The target is an ACT domain protein from Eubacteriales.

Target sequence: MFIKQLSVFLENKRGRLVEITELIAQAGIDLRAVSLADTSDFGILRVIVDKPDEAEKVLRAAGHTVALTDVIAVGLKDDPGQFSKAIKVLAENNIQVEYMYAFTGNHQGTAYVIMKLDDLDAGIKALNQSGATILTTDDVYNM

Starting nanobody, numbered sequentially along the chain: EVQLVESGGGVVQPGGSLRLSCVASRISYKLRVIAWYRQTPGNQRDWLATISESGNTGYADSVKGRFTVSRDNAKNTVYLQMNSLRPEDTALYYCRDLLRVYWGQGTLVTVSS

A model of the two together, with the target as the first chain:
Amino acid sequence: MFIKQLSVFLENKRGRLVEITELIAQAGIDLRAVSLADTSDFGILRVIVDKPDEAEKVLRAAGHTVALTDVIAVGLKDDPGQFSKAIKVLAENNIQVEYMYAFTGNHQGTAYVIMKLDDLDAGIKALNQSGATILTTDDVYNM
Amino acid sequence: EVQLVESGGGVVQPGGSLRLSCVASRISYKLRVIAWYRQTPGNQRDWLATISESGNTGYADSVKGRFTVSRDNAKNTVYLQMNSLRPEDTALYYCRDLLRVYWGQGTLVTVSS
Repeated sequence: MFIKQLSVFLENKRGRLVEITELIAQAGIDLRAVSLADTSDFGILRVIVDKPDEAEKVLRAAGHTVALTDVIAVGLKDDPGQFSKAIKVLAENNIQVEYMYAFTGNHQGTAYVIMKLDDLDAGIKALNQSGATILTTDDVYNM
Repeated sequence: EVQLVESGGGVVQPGGSLRLSCVASRISYKLRVIAWYRQTPGNQRDWLATISESGNTGYADSVKGRFTVSRDNAKNTVYLQMNSLRPEDTALYYCRDLLRVYWGQGTLVTVSS
């Protein structure tokens, strides 16, 4: 049930994002979600794509520092407080959210978020019991 | 599963020095982008320093000039050299793989007279 996130270290930020996105596009690989974690000295680009293994190979061949990171994709009902409820359930089960970000695109009625947890298996179990939906790899890669 | 293992902590007097080490639990796992953090009781983990695969470094203002992060790729090891230690540097020190988000149990540094 784990999704493979593409994690790219950005040492020199000028032009790196353009280069990475162009390489992914030229390879015919589709983006599902994007997040940039940034400081004044470096950044980490986090991307969900439909072909994570191919994307890693393409970026690595171009000289980028890249890894695949296990994450989950969580579907939340479009009701007030559903996000807060999910975070509370994780906290009550002593599961730390390392980071999260939203899917791109239109998902009427459901908000989709990518989450990195310190314990993904426990997090999946806790979130399922709370009524959140954990997307399959097919759900994410074949959108 | 890969874990990062910190070592080199201990008790030191103010003004003293320590060198921390970070290794992977599996010999086949190459350290790539490593950051050092510290955590005091009741607080969040604070970023201290980062070293890239190519050796480029960045530092938090609170430790710049006193701490130096370095790497020895032949030994697959990352170091944090801590000089001019102060009592406020007392903390649990962690190394972290920034891309895969691996944490260890940390190594305790105590600065007291």

Every structure and binding outcome here is a computational prediction, and none comes from an experiment.

## Variant 1: S52T/E53Q

With S52T/E53Q in the binder's CDR2, predicted affinity falls far below that of the parent, the best design so far. The parent's S52 packs against target F9 and hydrogen-bonds to target E11, while its E53 hydrogen-bonds to target T65. The variant has no reliable pose, and either substitution could be responsible.

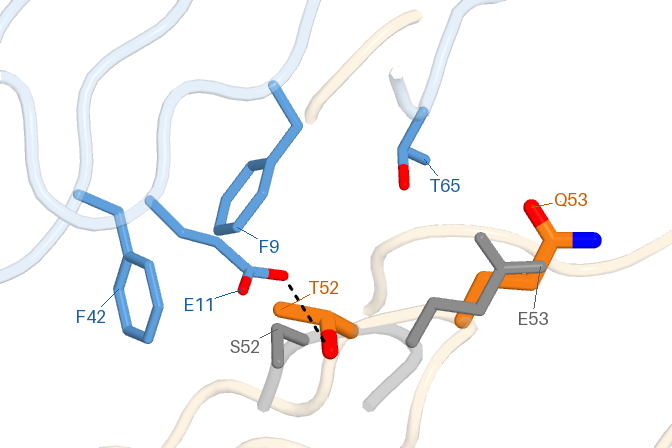
S52T/E53Q near target F9, E11, F42 and T65, with old side chains gray, new ones orange and target residues blue. Dashes in these pictures mark polar contacts in a single prediction; the text goes by what most predictions agree on, which may be fewer bonds.

## Variant 2: V33L/Y59A

With V33L/Y59A in place, modelled binding is much weaker than the parent's. Binder V33, in CDR1, rests on target F9, while binder Y59 only grazes target D41. Leucine might crowd F9, but the placement becomes uncertain and the tyrosine's removal could also matter.

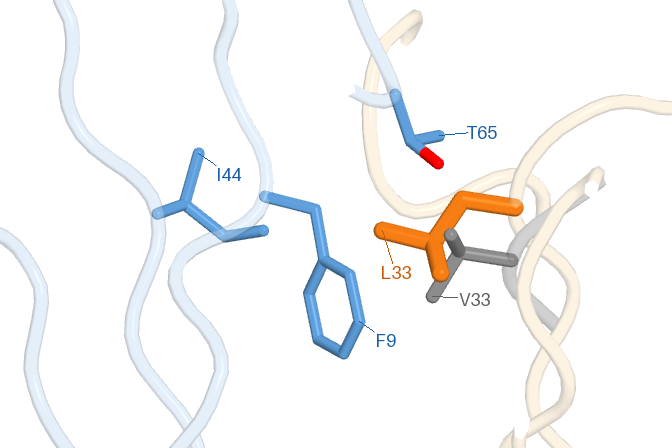
V33L beside target F9, I44 and T65.

## Variant 3: S52T/N56L

S52T/N56L makes binding drop sharply, per the model. Both original CDR2 residues hydrogen-bond to target E11. Leucine cannot do so, and threonine adds a branch near target F9, but without a dependable pose these remain possible causes.

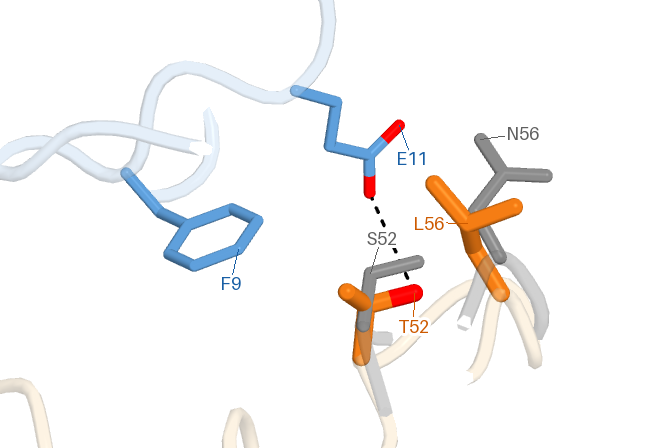
S52T/N56L beside target F9 and E11.

## Variant 4: S52A

S52A is predicted to make a better binder than the parent. Alanine gives up the hydrogen bond to target E11 but still packs against E11 and F9, while binder W47 and L98 lose their packing on target F42. The contacts do not explain the gain, though a small nonpolar group may suit the neighbouring ring. S52A is carried forward.

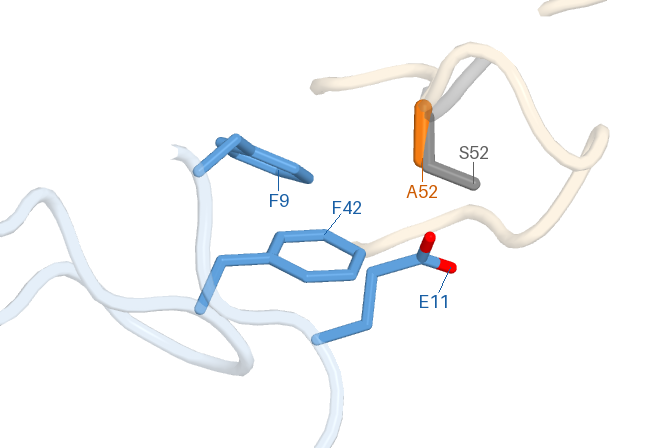
S52A beside target F9, E11 and F42.

## Variant 5: S54Q/R100I

After S54Q/R100I, computed binding moves far below the parent's. In the parent, S54 in CDR2 hydrogen-bonds to target E11, and R100 in CDR3 packs on target A67 and hydrogen-bonds to the backbone of target L68. The model cannot place this variant with confidence.

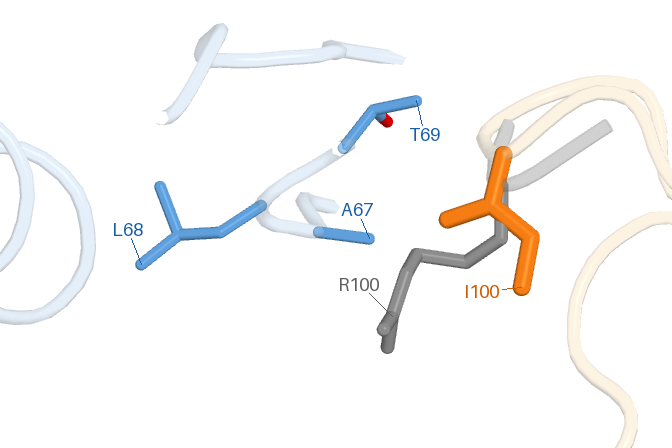
R100I beside target A67, L68 and T69.

## Variant 6: R100I

For R100I alone, predicted affinity decreases relative to the parent. Isoleucine cannot form arginine's side-chain hydrogen bond and only brushes target A67, L68, T69 and K116. Binder R32 gains packing on A67, apparently too little to compensate.

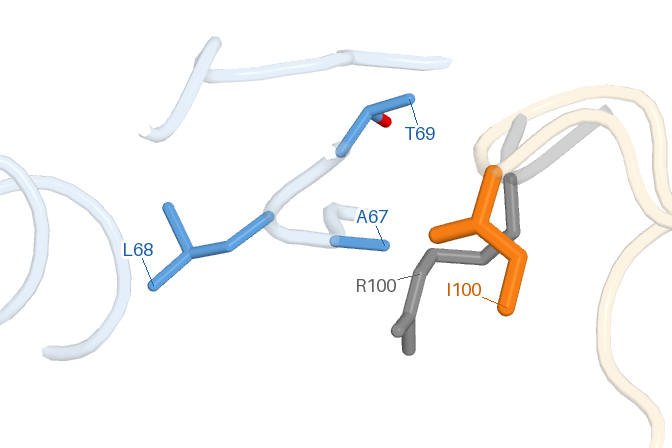
R100I alone, near target A67, L68 and T69.

## Variant 7: L98F

With L98F in CDR3, modelled binding is weaker than the parent's. Leucine lightly touches target F9 and I44, whereas phenylalanine packs against both and against F42. However, binder R96 loses its salt bridge to target E98, binder L99 its backbone hydrogen bond to target T69, and binder R100 its packing on target A67. The ring may fill its site at the expense of the surrounding loop.

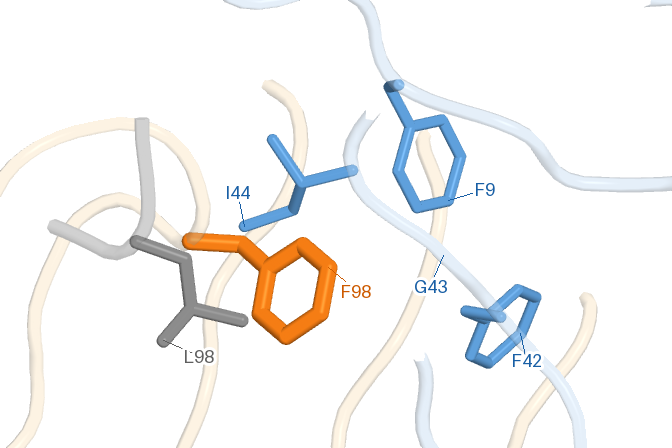
L98F among target F9, F42, G43 and I44.

## Variant 8: S28G/R100I

S28G/R100I lowers binding relative to the parent, per the model. Binder position 28, in CDR1, makes no persistent target contact as either residue. I100 packs on target A67 but lacks the hydrogen bond to target L68, and the outcome resembles that of R100I alone.

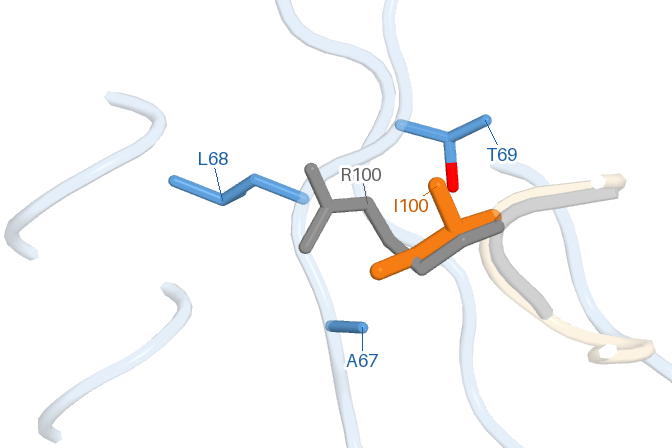
R100I from the S28G/R100I pair, beside target A67, L68 and T69.

## Variant 9: L99S/V101P

L99S/V101P is predicted to make a far poorer binder than the parent, with no convincing pose. Binder L99 packs against target S7, F9, I44, T65, V66 and A67, and its backbone hydrogen-bonds to T69. Binder V101 rests on target E98 and K116. Serine removes most of a central hydrophobic side chain and proline constrains the CDR3 backbone, so either could be disruptive.

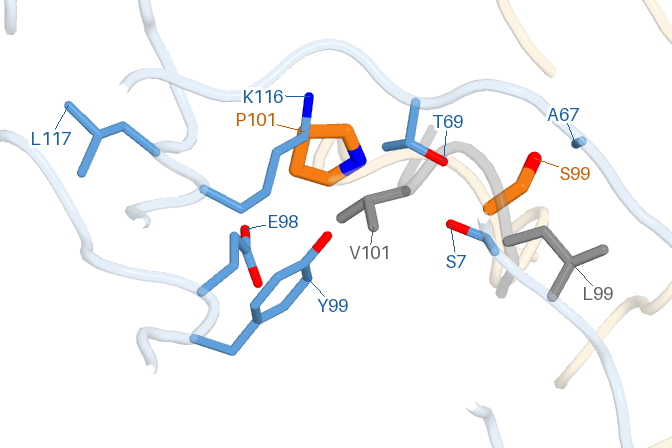
L99S/V101P laid onto the parent's pose, near target S7, A67, T69, E98 and K116.

## Variant 10: V33A/S54Q

After V33A/S54Q, computed binding moves upward from the parent. A33 still packs on target F9. The longer Q54 trades serine's hydrogen bond to target E11 for bonds to target T65 and the G63 backbone.

Elsewhere, binder W47 gains packing on target D41, binder L98 packs on target F9, and binder E53 now bonds to T65 through its backbone. The salt bridge from binder R96 and the hydrogen bond from binder R100 disappear. Glutamine's reach and alanine's small size may both help, though neither is isolated. Both join S52A in the new parent.

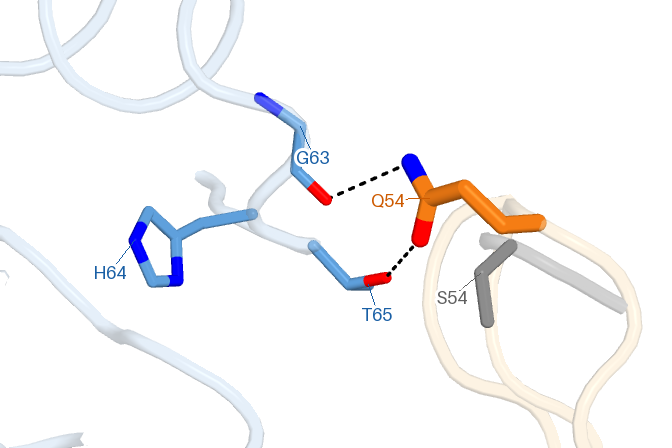
S54Q near target G63, H64 and T65, with the old binder laid onto the new pose.

## Variant 11: S28G/R100I

For S28G/R100I on this parent, predicted affinity decreases greatly. Binder position 28 again has no lasting contact. R100's packing on target A67 gives way to glancing contacts with target L68, T69 and K116, and binder V101 loses its packing on K116.

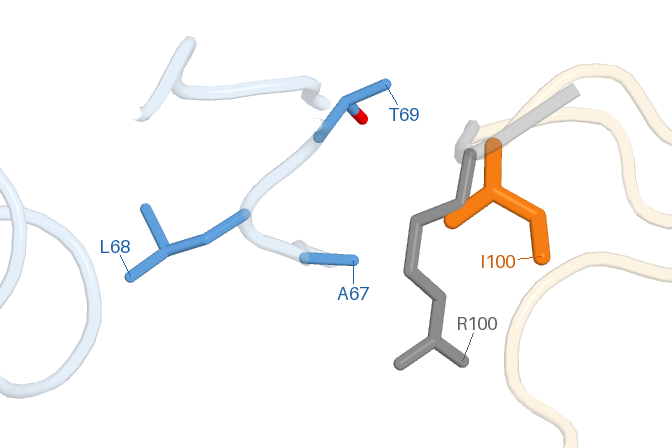
R100I from the S28G/R100I pair, near target A67, L68 and T69.

## Variant 12: N56F

With N56F in place, modelled binding is about the same as the parent's. Asparagine hydrogen-bonds to and packs on target E11, while phenylalanine spreads across target F9, E11, D41 and F42. The backbone bond to target T65 also passes from binder E53 to Q54. Broader packing seems to offset the lost polar contact, and the parent keeps N56.

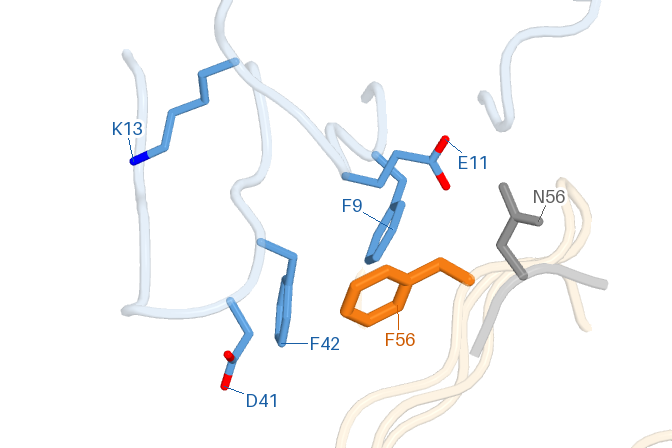
N56F among target F9, E11, K13, D41 and F42.

## Variant 13: R100I

R100I alone makes binding drop steeply from this parent, per the model. Packing shifts from target A67 to T69, binder V101 loses target K116, and binder E53 loses its backbone bond to target T65. The parent's R100 already lacks the bond to target L68, so arginine's value may lie in how it seats the loop.

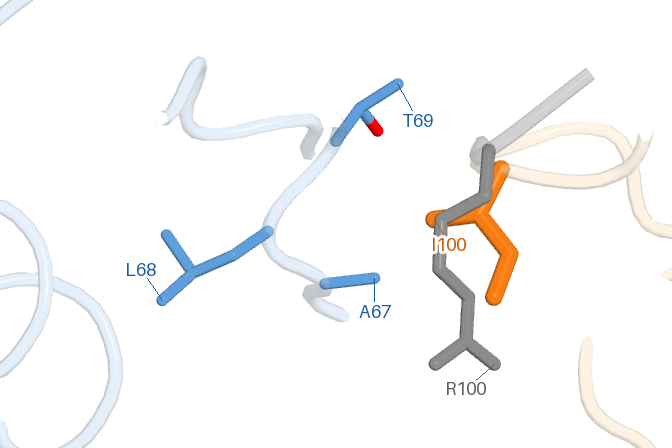
R100I beside target A67, L68 and T69.

## Variant 14: R100K

R100K is predicted to make a poorer binder than the parent. Lysine keeps the charge and hydrogen-bonds to the target L68 backbone, but packing on target A67 is lost, as is binder L99's packing on target I44. Charge and a hydrogen bond appear insufficient without arginine's shape.

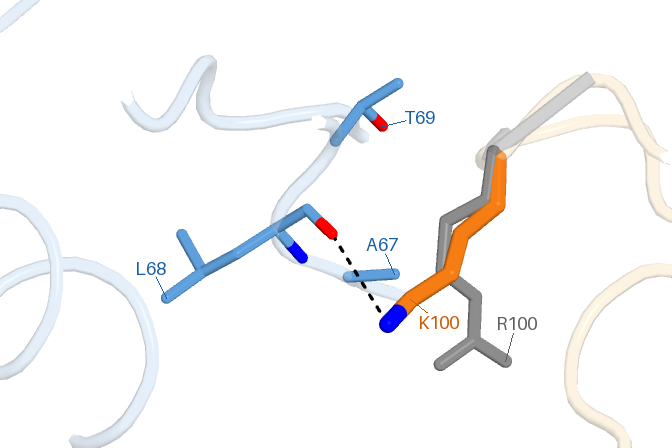
R100K beside target A67, L68 and T69.

## Variant 15: L99I

After L99I, computed binding moves far below the parent's, and no trustworthy pose remains. The parent's leucine nestles between target F9, I44 and the T65 to A67 stretch, with backbone hydrogen bonds to target S7 and T69. Isoleucine is equally large and similarly hydrophobic but branches nearer the backbone, which suggests that this site is selective for shape.

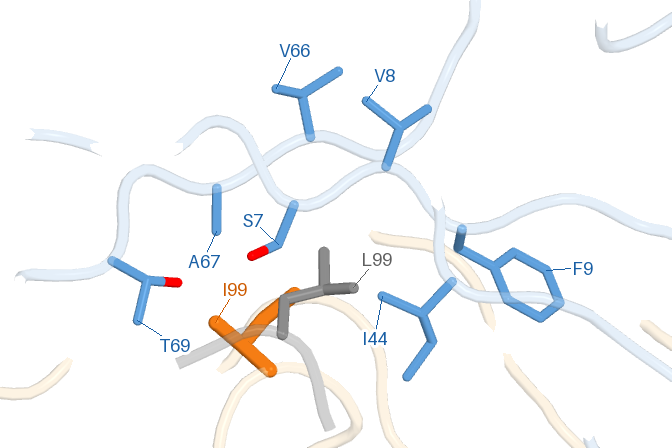
L99I among target S7, F9, I44, V66, A67 and T69.

## Variant 16: R32K

For R32K in CDR1, predicted affinity decreases relative to the parent. Both residues sit near the like charge of target R60. Lysine adds a salt bridge to target E56 and a hydrogen bond to the target V66 backbone, and binder E53 gains a salt bridge to R60. These seemingly favorable contacts leave the decline unexplained.

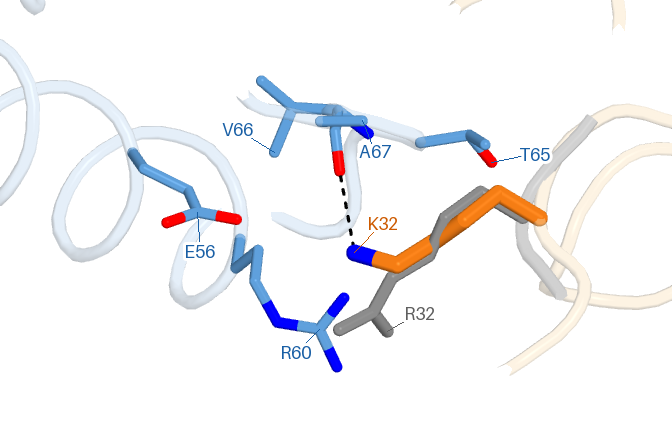
R32K near target E56, R60, T65, V66 and A67.

## Variant 17: E53Y/R100Y

With E53Y/R100Y in place, modelled binding is much weaker than the parent's. Y53 preserves the packing and backbone bond to target T65. Y100 packs on target A67 and L68 and hydrogen-bonds to the L68 backbone, but binder V101 loses target K116. That contact also disappears in variants 11 and 13, hinting at a disturbed CDR3, though E53Y may contribute.

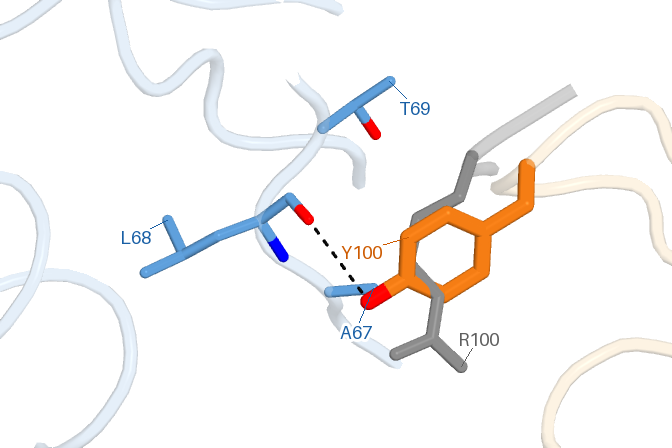
R100Y beside target A67, L68 and T69.

## The final design and what the target wants

The best design is variant 10, carrying V33A/S52A/S54Q. It is predicted to bind far better than the starting nanobody, with moderate confidence in the modelled interface.

Final sequence: EVQLVESGGGVVQPGGSLRLSCVASRISYKLRAIAWYRQTPGNQRDWLATIAEQGNTGYADSVKGRFTVSRDNAKNTVYLQMNSLRPEDTALYYCRDLLRVYWGQGTLVTVSS

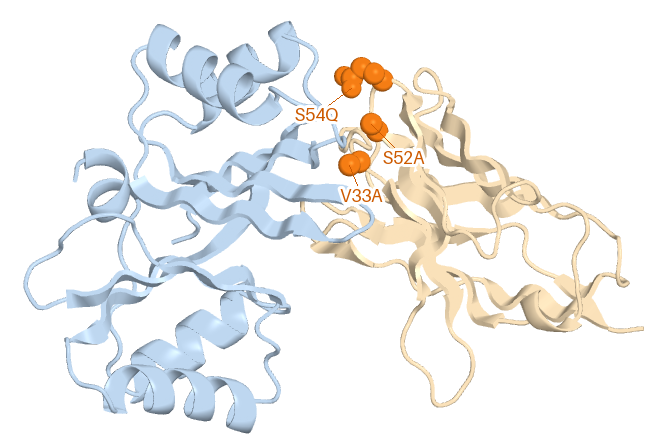
The final complex, with the target pale blue, the binder pale orange and side chains that differ from the start as orange spheres.

The predictions favor a CDR3 fitted closely to the target's strands. Binder position 99 wants leucine, packed by target F9 and I44 and held by backbone bonds to target S7 and T69. Beside it, the model prefers leucine to phenylalanine at 98 and arginine to isoleucine or lysine at 100, with V101 resting on target E98 and K116.

Against target F9, the predictions favor alanine at binder position 52. Alanine at 33 and glutamine at 54, which reaches target G63 and T65, are supported as a pair. Binder position 56 accepts either asparagine bonded to target E11 or phenylalanine packed around it, and position 32 prefers arginine to lysine despite nearby target R60.

The clearest changes to avoid, by these predictions, are isoleucine at binder positions 99 and 100. Extra bulk at 33 or 52 is also suspect, though tested only in pairs, and added contacts alone do not guarantee stronger predicted binding.